The target is a DUF904 domain-containing protein from Vibrio.

Target sequence: MDMTVVNEAQKLTKLLDDLRLLESQFNSQLNKYAMDTSENDLKERQRNSVLESLTSSIASKKEEVKTQSQVVQNLIAKI

Starting antibody Fv, numbered sequentially along each chain: VH: EVKLEESGAELVRPGASVTLSCAASGYRFTRGFIHWVKQPPVGGLEWIGTLIPRDGDAAYNQNFKGRATLTADKSSSTAYMELRSLTSEDSAVYYCTRSNMLKFSGINLHVIIYWGQGTSVTVSS VL: DIQMTQSPSSLSASLGGKVTITCQSSQDVGLNLGWYQHKPGKGPRLLIHYKSLRAPDIPSRFSGSGSGRDYSFSISNLEPEDTATYYCLQLGSDPLTFGAGTKLELK

Folding the sequences together gives this model.
Amino acid sequence: MDMTVVNEAQKLTKLLDDLRLLESQFNSQLNKYAMDTSENDLKERQRNSVLESLTSSIASKKEEVKTQSQVVQNLIAKI
Amino acid sequence: EVKLEESGAELVRPGASVTLSCAASGYRFTRGFIHWVKQPPVGGLEWIGTLIPRDGDAAYNQNFKGRATLTADKSSSTAYMELRSLTSEDSAVYYCTRSNMLKFSGINLHVIIYWGQGTSVTVSS
Amino acid sequence: DIQMTQSPSSLSASLGGKVTITCQSSQDVGLNLGWYQHKPGKGPRLLIHYKSLRAPDIPSRFSGSGSGRDYSFSISNLEPEDTATYYCLQLGSDPLTFGAGTKLELK
Repeated sequence: MDMTVVNEAQKLTKLLDDLRLLESQFNSQLNKYAMDTSENDLKERQRNSVLESLTSSIASKKEEVKTQSQVVQNLIAKI
Repeated sequence: EVKLEESGAELVRPGASVTLSCAASGYRFTRGFIHWVKQPPVGGLEWIGTLIPRDGDAAYNQNFKGRATLTADKSSSTAYMELRSLTSEDSAVYYCTRSNMLKFSGINLHVIIYWGQGTSVTVSS
Repeated sequence: DIQMTQSPSSLSASLGGKVTITCQSSQDVGLNLGWYQHKPGKGPRLLIHYKSLRAPDIPSRFSGSGSGRDYSFSISNLEPEDTATYYCLQLGSDPLTFGAGTKLELK
């Protein structure tokens, strides 16, 4: 068994788990803020900052997944 | 707790006008939007218009433009809808509802969560 | 104006079963899509907002999804209290538009 393929597939799994966690955090924050009756500008800025940060992290993680997926696909093609 | 308390049932004659009220509590009235929605006895829900309590601006469904007027009284945190030239087709339950907007990344996200319990209007001769 | 085409107009289903209701929009409304339950004598109840997120205290048997201009709402493990009319609502562009509604009856 080629341990390189196994190692790279494990990295892809980790990246997918990271992405799912980030998406779960984003959905949790979005739902929390949708129901929020808070009426001050500071809390609104904090909410927007959190959502922007998660949006960035998700986009970055999606690119990592794409890249690693290609690495794994290329290795599998050589089997 | 957010509450939207609507005025009581109305029985009116064709050609008359009615003014419905929606008293808001549990949040800052000038934040967000107030919408009015019609539920006829048969058929589905129909948007009438949206009021921005902060500045009194309103937008209307074309089907109600010229017959509906949305206003607000900030001092009493109450929104009003006047509906004029009533016909039997205006017999319905009328809801007020509140939406909020979340803006980030150049995107506006809207949700309607809180609804009044409705005001029944019956137009009969 | 964004047209919301909801189907089916009515459903009959058995307790414990699953139903799926669809809406198609004339333009992509993204996350500005909600699903509401409406029972006579009460105001509509928010079930799903932002296309796929359950509102607080809504059971997990309610779900929503969407891709492009096609949006789906499902109820699994149907219970008697699920007898109601269900609407999609787009909030992405004025005028706000509802689907025509789906009347669900349990046998």

All structures and binding outcomes described here are computational predictions, and none has been measured.

## Design 1: heavy R54→K

Heavy R54→K, in CDR-H2, ranks about the same as the starting antibody. The substitution keeps the positive charge while replacing a guanidinium group with a smaller amine. Neither antibody settles into a reliable modelled position on the target, so there are no contacts to compare. The starting sequence remains the baseline.

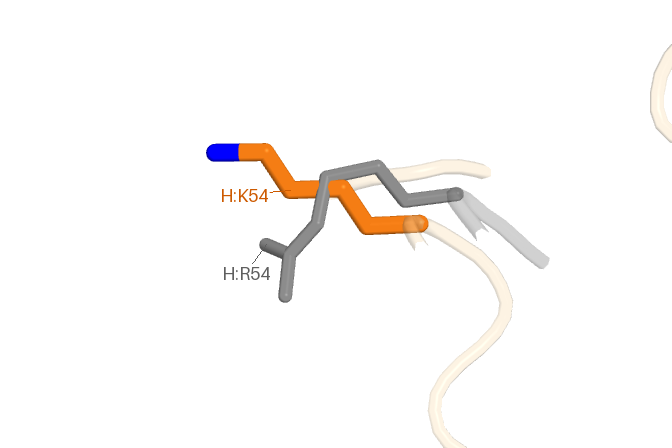
Heavy R54→K is shown with no target residue near enough to draw; close-ups use gray for the old side chain, orange for the new and blue for target residues. Dashes in these pictures mark polar contacts in a single prediction; the text counts only contacts that most of the models share.

## Design 2: heavy L102→I + G106→S

Computed binding goes up with heavy L102→I + G106→S, both in CDR-H3. A defined complex now emerges, in which heavy I102 lies against target Y33, A34 and R47, while heavy S106 makes no consistent contact.

Isoleucine branches closer to the backbone than leucine and may fit this patch better. Serine is less flexible than glycine and could steady the loop without touching the target. Either may be responsible, and both enter the baseline.

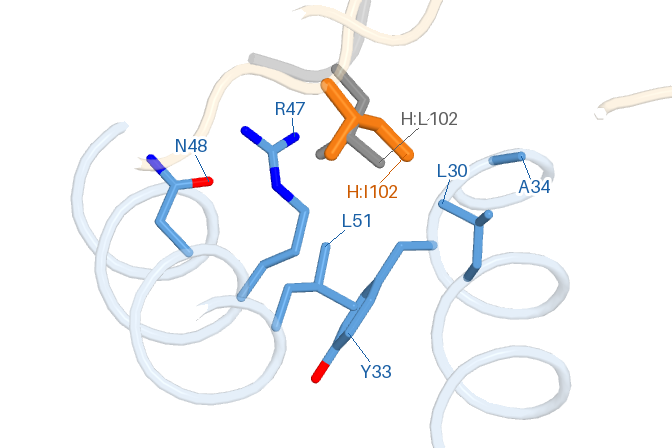
Heavy L102→I is shown with target L30, Y33, A34, R47, N48 and L51.

## Design 3: heavy R31→N + light L53→Q

The combination of heavy R31→N + light L53→Q ranks worse, and the complex can no longer be modelled reliably. In the baseline, heavy R31 in CDR-H1 rests against target N40 and forms salt bridges with target D41 and E44. Light L53, in CDR-L2, contacts target N27.

Asparagine lacks the charge and reach that suit arginine to this acidic patch, and glutamine makes a nonpolar contact polar. Either could account for the decline, and neither is kept.

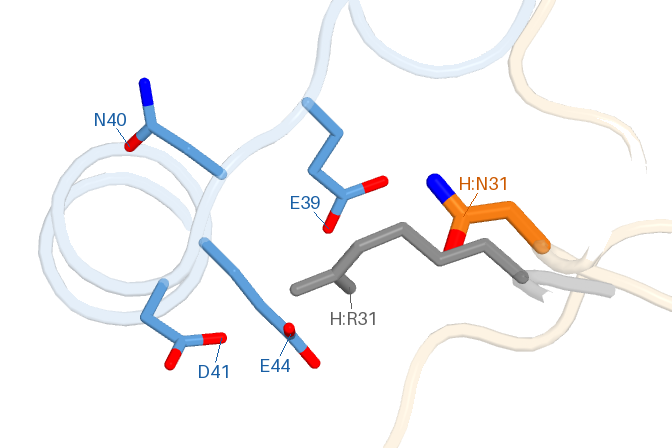
Heavy R31→N is shown with target E39, N40, D41 and E44.

## Design 4: heavy R31→Q + I102→V

Heavy R31→Q + I102→V is predicted to be damaging, again leaving the antibody without a well-defined placement. Glutamine is longer than asparagine but equally unable to form salt bridges with target D41 and E44. Valine keeps the branching of isoleucine but has one carbon fewer to set against target Y33, A34 and R47.

Both neutral replacements of heavy R31 accompany a decline, which suggests that its charge matters, although neither is tested alone. The baseline is unchanged.

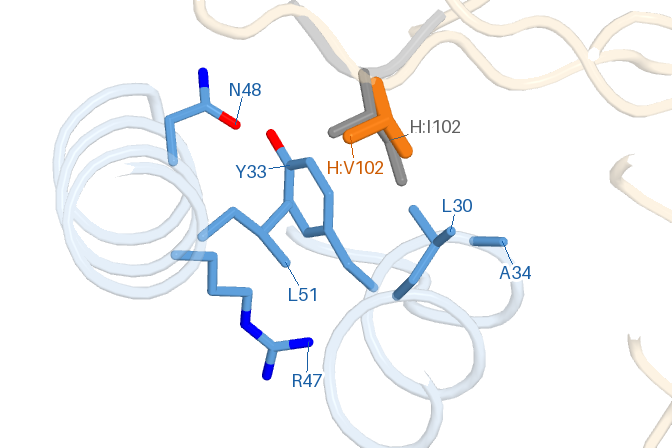
Heavy I102→V is shown with target L30, Y33, A34, R47, N48 and L51.

## Design 5: heavy R54→K

Applied to the current baseline, heavy R54→K leaves computed binding essentially unchanged. This time the complex is well enough defined to show that neither arginine nor lysine consistently reaches the target, which probably explains the indifference. Light L53 picks up a contact with target L30, but the ranking does not benefit, and the substitution is not adopted here.

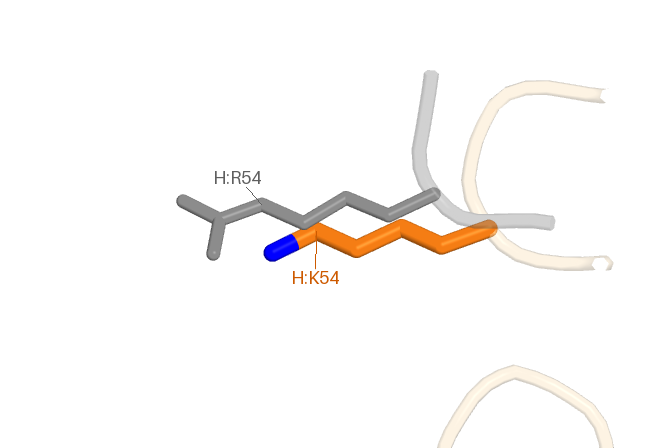
Heavy R54→K is shown, with no target residue close enough to appear.

## Design 6: light L53→R

Computed binding falls sharply with light L53→R. The baseline leucine sits against target N27, on the helix that also carries target L30, whereas the arginine variant has no dependable bound arrangement.

Because this is a single substitution, the loss can be assigned to this position. A long, charged side chain probably fits poorly where a compact nonpolar one lies on the helix, a reading also consistent with the glutamine in design 3. Leucine stays.

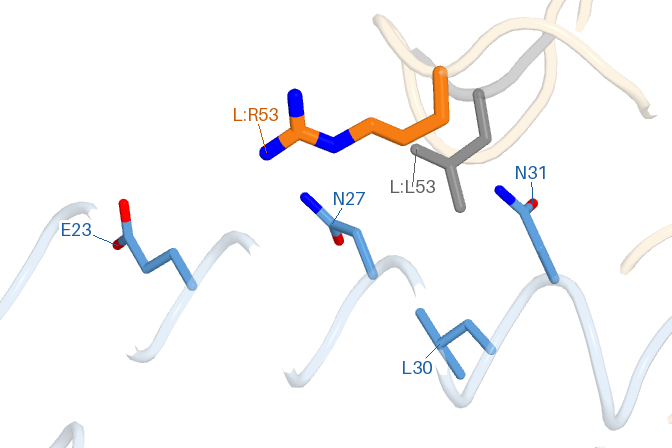
Light L53→R is shown with target E23, N27, L30 and N31.

## Design 7: heavy I107→F

Heavy I107→F, in CDR-H3, ranks worse than the baseline. The isoleucine only grazes target T55, and with phenylalanine the position of the antibody becomes uncertain. So small a contact does not explain the decline, though the bulkier ring may disturb the shape of the loop. Isoleucine is retained.

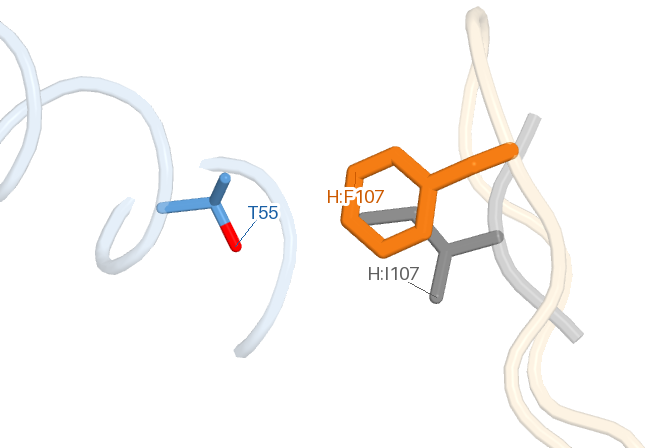
Heavy I107→F is shown with target T55.

## Design 8: heavy F104→V + light Y50→L

With heavy F104→V + light Y50→L, computed binding goes down and no reliable complex is obtained. In the baseline, heavy F104 in CDR-H3 lies against target F26, N48, L51 and E52, while light Y50 in CDR-L2 covers target L30 and A34.

Both substitutions remove an aromatic ring. Valine is probably too short to span target F26 and L51 as phenylalanine does, but its effect cannot be separated from that of the light-chain change. Both are discarded.

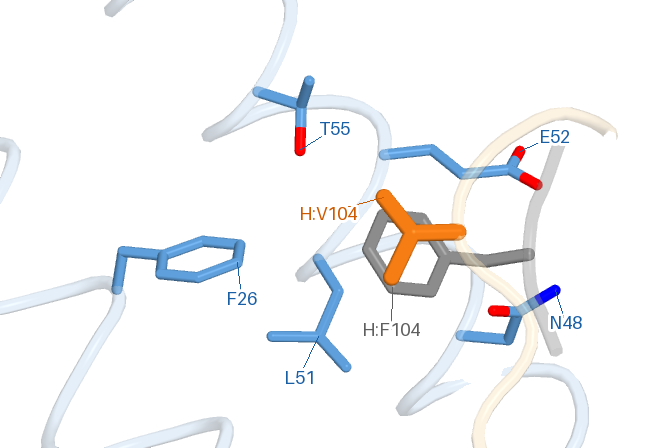
Heavy F104→V is shown with target F26, N48, L51, E52 and T55.

## Design 9: heavy N100→K

Heavy N100→K, in CDR-H3, is predicted to be advantageous. The asparagine has no lasting contact with the target. Lysine forms a salt bridge with target E39, hydrogen-bonds to the backbone of target Y33 and D36, and lies against target A34.

Its length and charge appear well matched to this site, where a helix ends and exposes backbone carbonyls beside an acidic loop. Elsewhere, heavy I102 and light L53 gain contact with target L30, and heavy I113 meets target A34 as light Y50 leaves it. This design becomes the baseline.

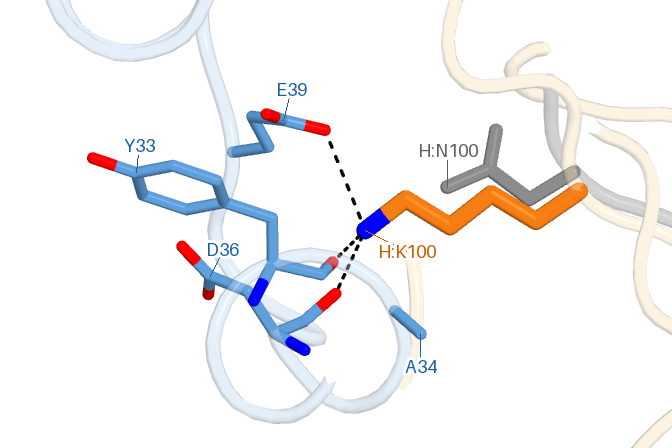
Heavy N100→K is shown with target Y33, A34, D36 and E39.

## Design 10: heavy R28→S

Heavy R28→S, in CDR-H1, is predicted to be tolerated, with no clear gain or loss. The arginine only brushes target T37 and E39, and serine makes no regular contact. A positive charge near the acidic loop seems to add little unless it is placed to form a salt bridge. The baseline keeps arginine.

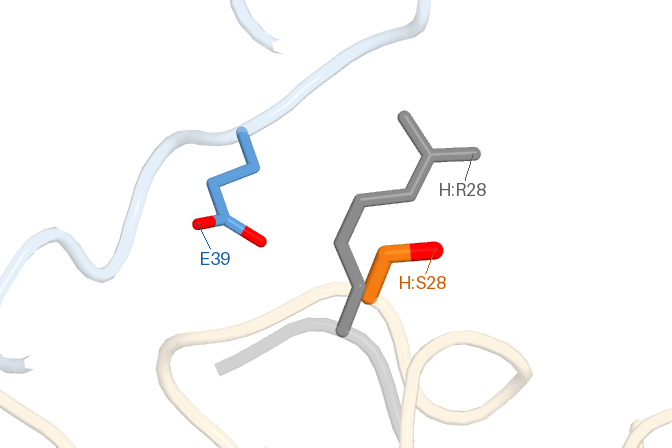
Heavy R28→S is shown with target E39.

## Design 11: heavy R28→L + L109→V

The ranking holds level with heavy R28→L + L109→V. Heavy L28 makes only a glancing contact with target T37, in keeping with a position at the edge of the interface. In CDR-H3, heavy V109 preserves the contact that leucine makes with target L30, so a smaller aliphatic side chain appears sufficient there. Neither substitution is carried forward.

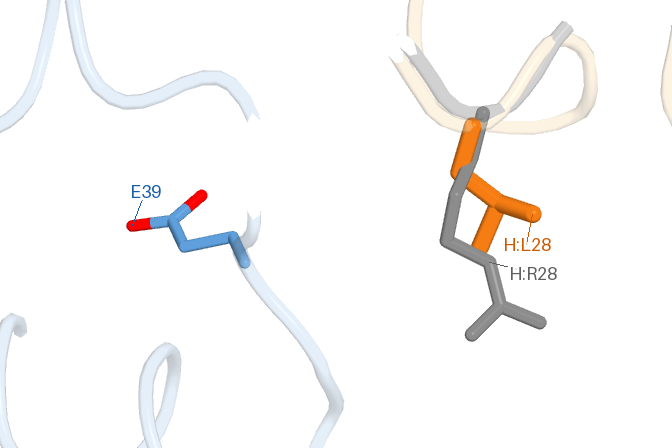
Heavy R28→L is shown with target E39.

## Design 12: light Y50→S

Light Y50→S ranks better than the baseline. The tyrosine rests on target L30, which serine scarcely reaches, so the gain seems to arise elsewhere. The backbone of heavy M101 now hydrogen-bonds to target R47, heavy S105 meets target T55, and light H49 meets target M35. In exchange, heavy K100 loses contact with target A34, and heavy F104 with target N48 and E52.

Removing the large ring may let the antibody settle more favorably against the helices. The leucine in design 8 is no test of this idea, since heavy F104 changes with it. Serine joins the baseline.

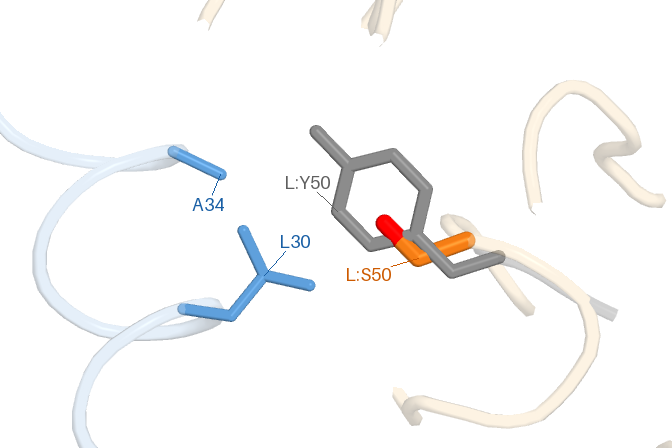
Light Y50→S is shown with target L30 and A34.

## Design 13: light L31→I + S50→Y

Light L31→I + S50→Y ranks far worse. Light position 31, in CDR-L1, has no persistent target contact with either side chain. The restored tyrosine returns to target L30 and much of the previous rearrangement reverses: heavy M101 loses its hydrogen bond to target R47, and heavy S105 leaves target T55. Light H49 also loses contact with target N31.

Heavy K100 and I113 regain target A34, and heavy F104 regains target E52, without making up the loss. Given design 12, tyrosine is the likely main cause, although an indirect effect of light I31 is possible. The baseline stands.

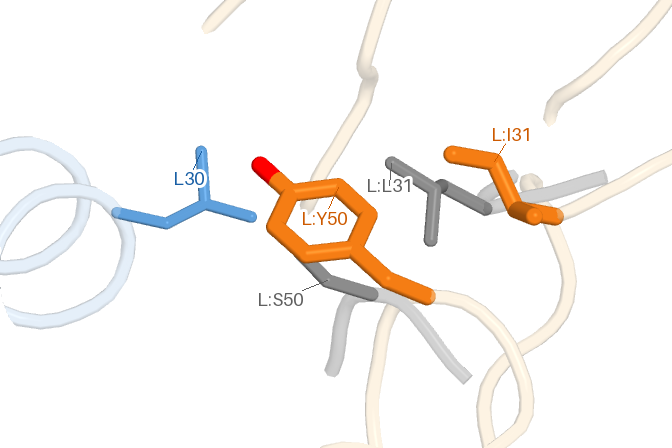
Light S50→Y + L31→I is shown with target L30.

## Design 14: heavy S105→A

Computed binding stays about the same with heavy S105→A, in CDR-H3. Serine hydrogen-bonds to target E52 through both its backbone and its hydroxyl, and touches target T55. Alanine loses only the hydroxyl bond, which therefore appears dispensable, perhaps because water can satisfy the glutamate equally well. With nothing gained, serine remains.

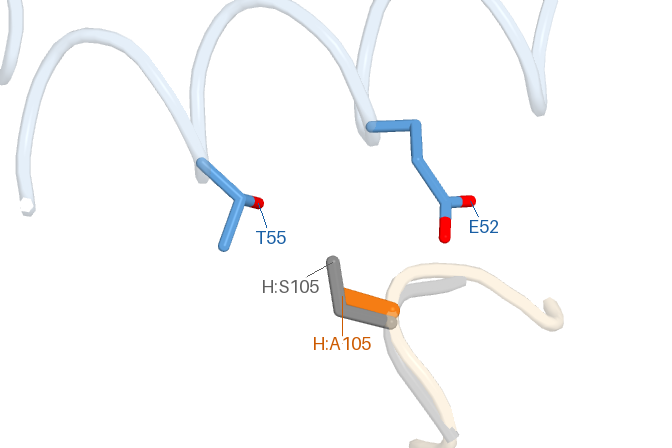
Heavy S105→A is shown with target E52 and T55.

## Design 15: heavy R54→K + light A55→P

Heavy R54→K + light A55→P raises computed binding. Heavy position 54 remains without a stable target contact. In CDR-L2, light A55 has only marginal contact with target M35, whereas the proline ring sits against it. The hydrogen bonds from the heavy M101 backbone to target R47 and from the heavy S105 side chain to target E52 are lost.

Proline offers methionine more nonpolar surface and may also stiffen the loop. It is the likelier source of the gain, since heavy R54→K alone is neutral on earlier baselines, but it is not tested separately. Both substitutions are kept.

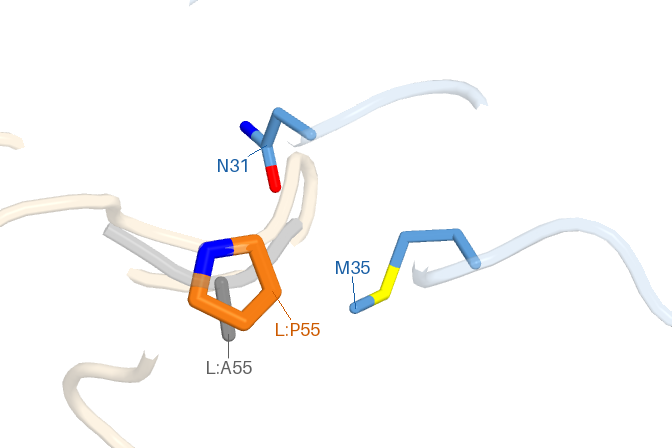
Light A55→P is shown with target N31 and M35.

## The final antibody and what the target favors

Design 15 is the best overall and ranks far above the start, with moderate confidence in its predicted interface. It carries heavy R54→K + N100→K + L102→I + G106→S and light Y50→S + A55→P.

Final sequence: VH: EVKLEESGAELVRPGASVTLSCAASGYRFTRGFIHWVKQPPVGGLEWIGTLIPKDGDAAYNQNFKGRATLTADKSSSTAYMELRSLTSEDSAVYYCTRSKMIKFSSINLHVIIYWGQGTSVTVSS VL: DIQMTQSPSSLSASLGGKVTITCQSSQDVGLNLGWYQHKPGKGPRLLIHSKSLRPPDIPSRFSGSGSGRDYSFSISNLEPEDTATYYCLQLGSDPLTFGAGTKLELK

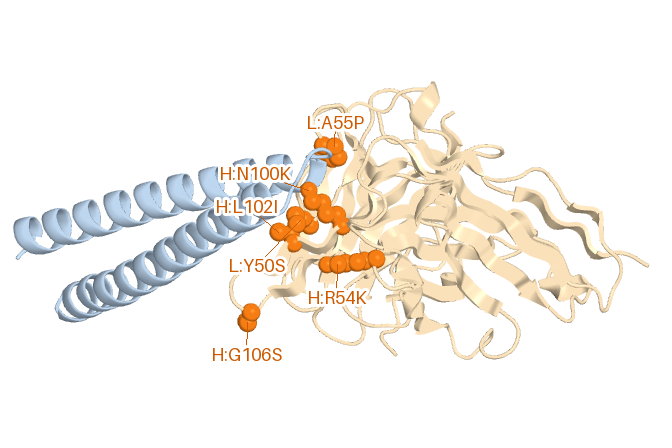
The final complex is shown with the target in pale blue, the antibody in pale orange and the side chains that differ from the start as orange spheres.

The predictions favor well-placed positive charges at the target's acidic patch. Heavy K100 pairs with target E39 and the backbone of target Y33 and D36, despite lying near the like charge of target R47. Heavy R31 pairs with target D41 and E44.

Along the helices, they favor nonpolar side chains: heavy I102 on target L30, A34 and R47, the ring of heavy F104 on target F26 and L51, and leucine or valine at heavy 109 on target L30. Light L53 covers target N27, L30 and N31, while heavy I113 and light P55 and P56 gather around target M35. Light H49 and the backbone of light R54 add hydrogen bonds to target N31. Light position 50 does better with a small serine, while heavy 28, 54 and 105 tolerate the alternatives tried.

The clearest things to avoid, by these predictions, are arginine at light 53, tyrosine at light 50 and phenylalanine at heavy 107. Neutralizing heavy R31 or shrinking heavy I102 or F104 also looks unfavorable, although that evidence comes only from paired substitutions.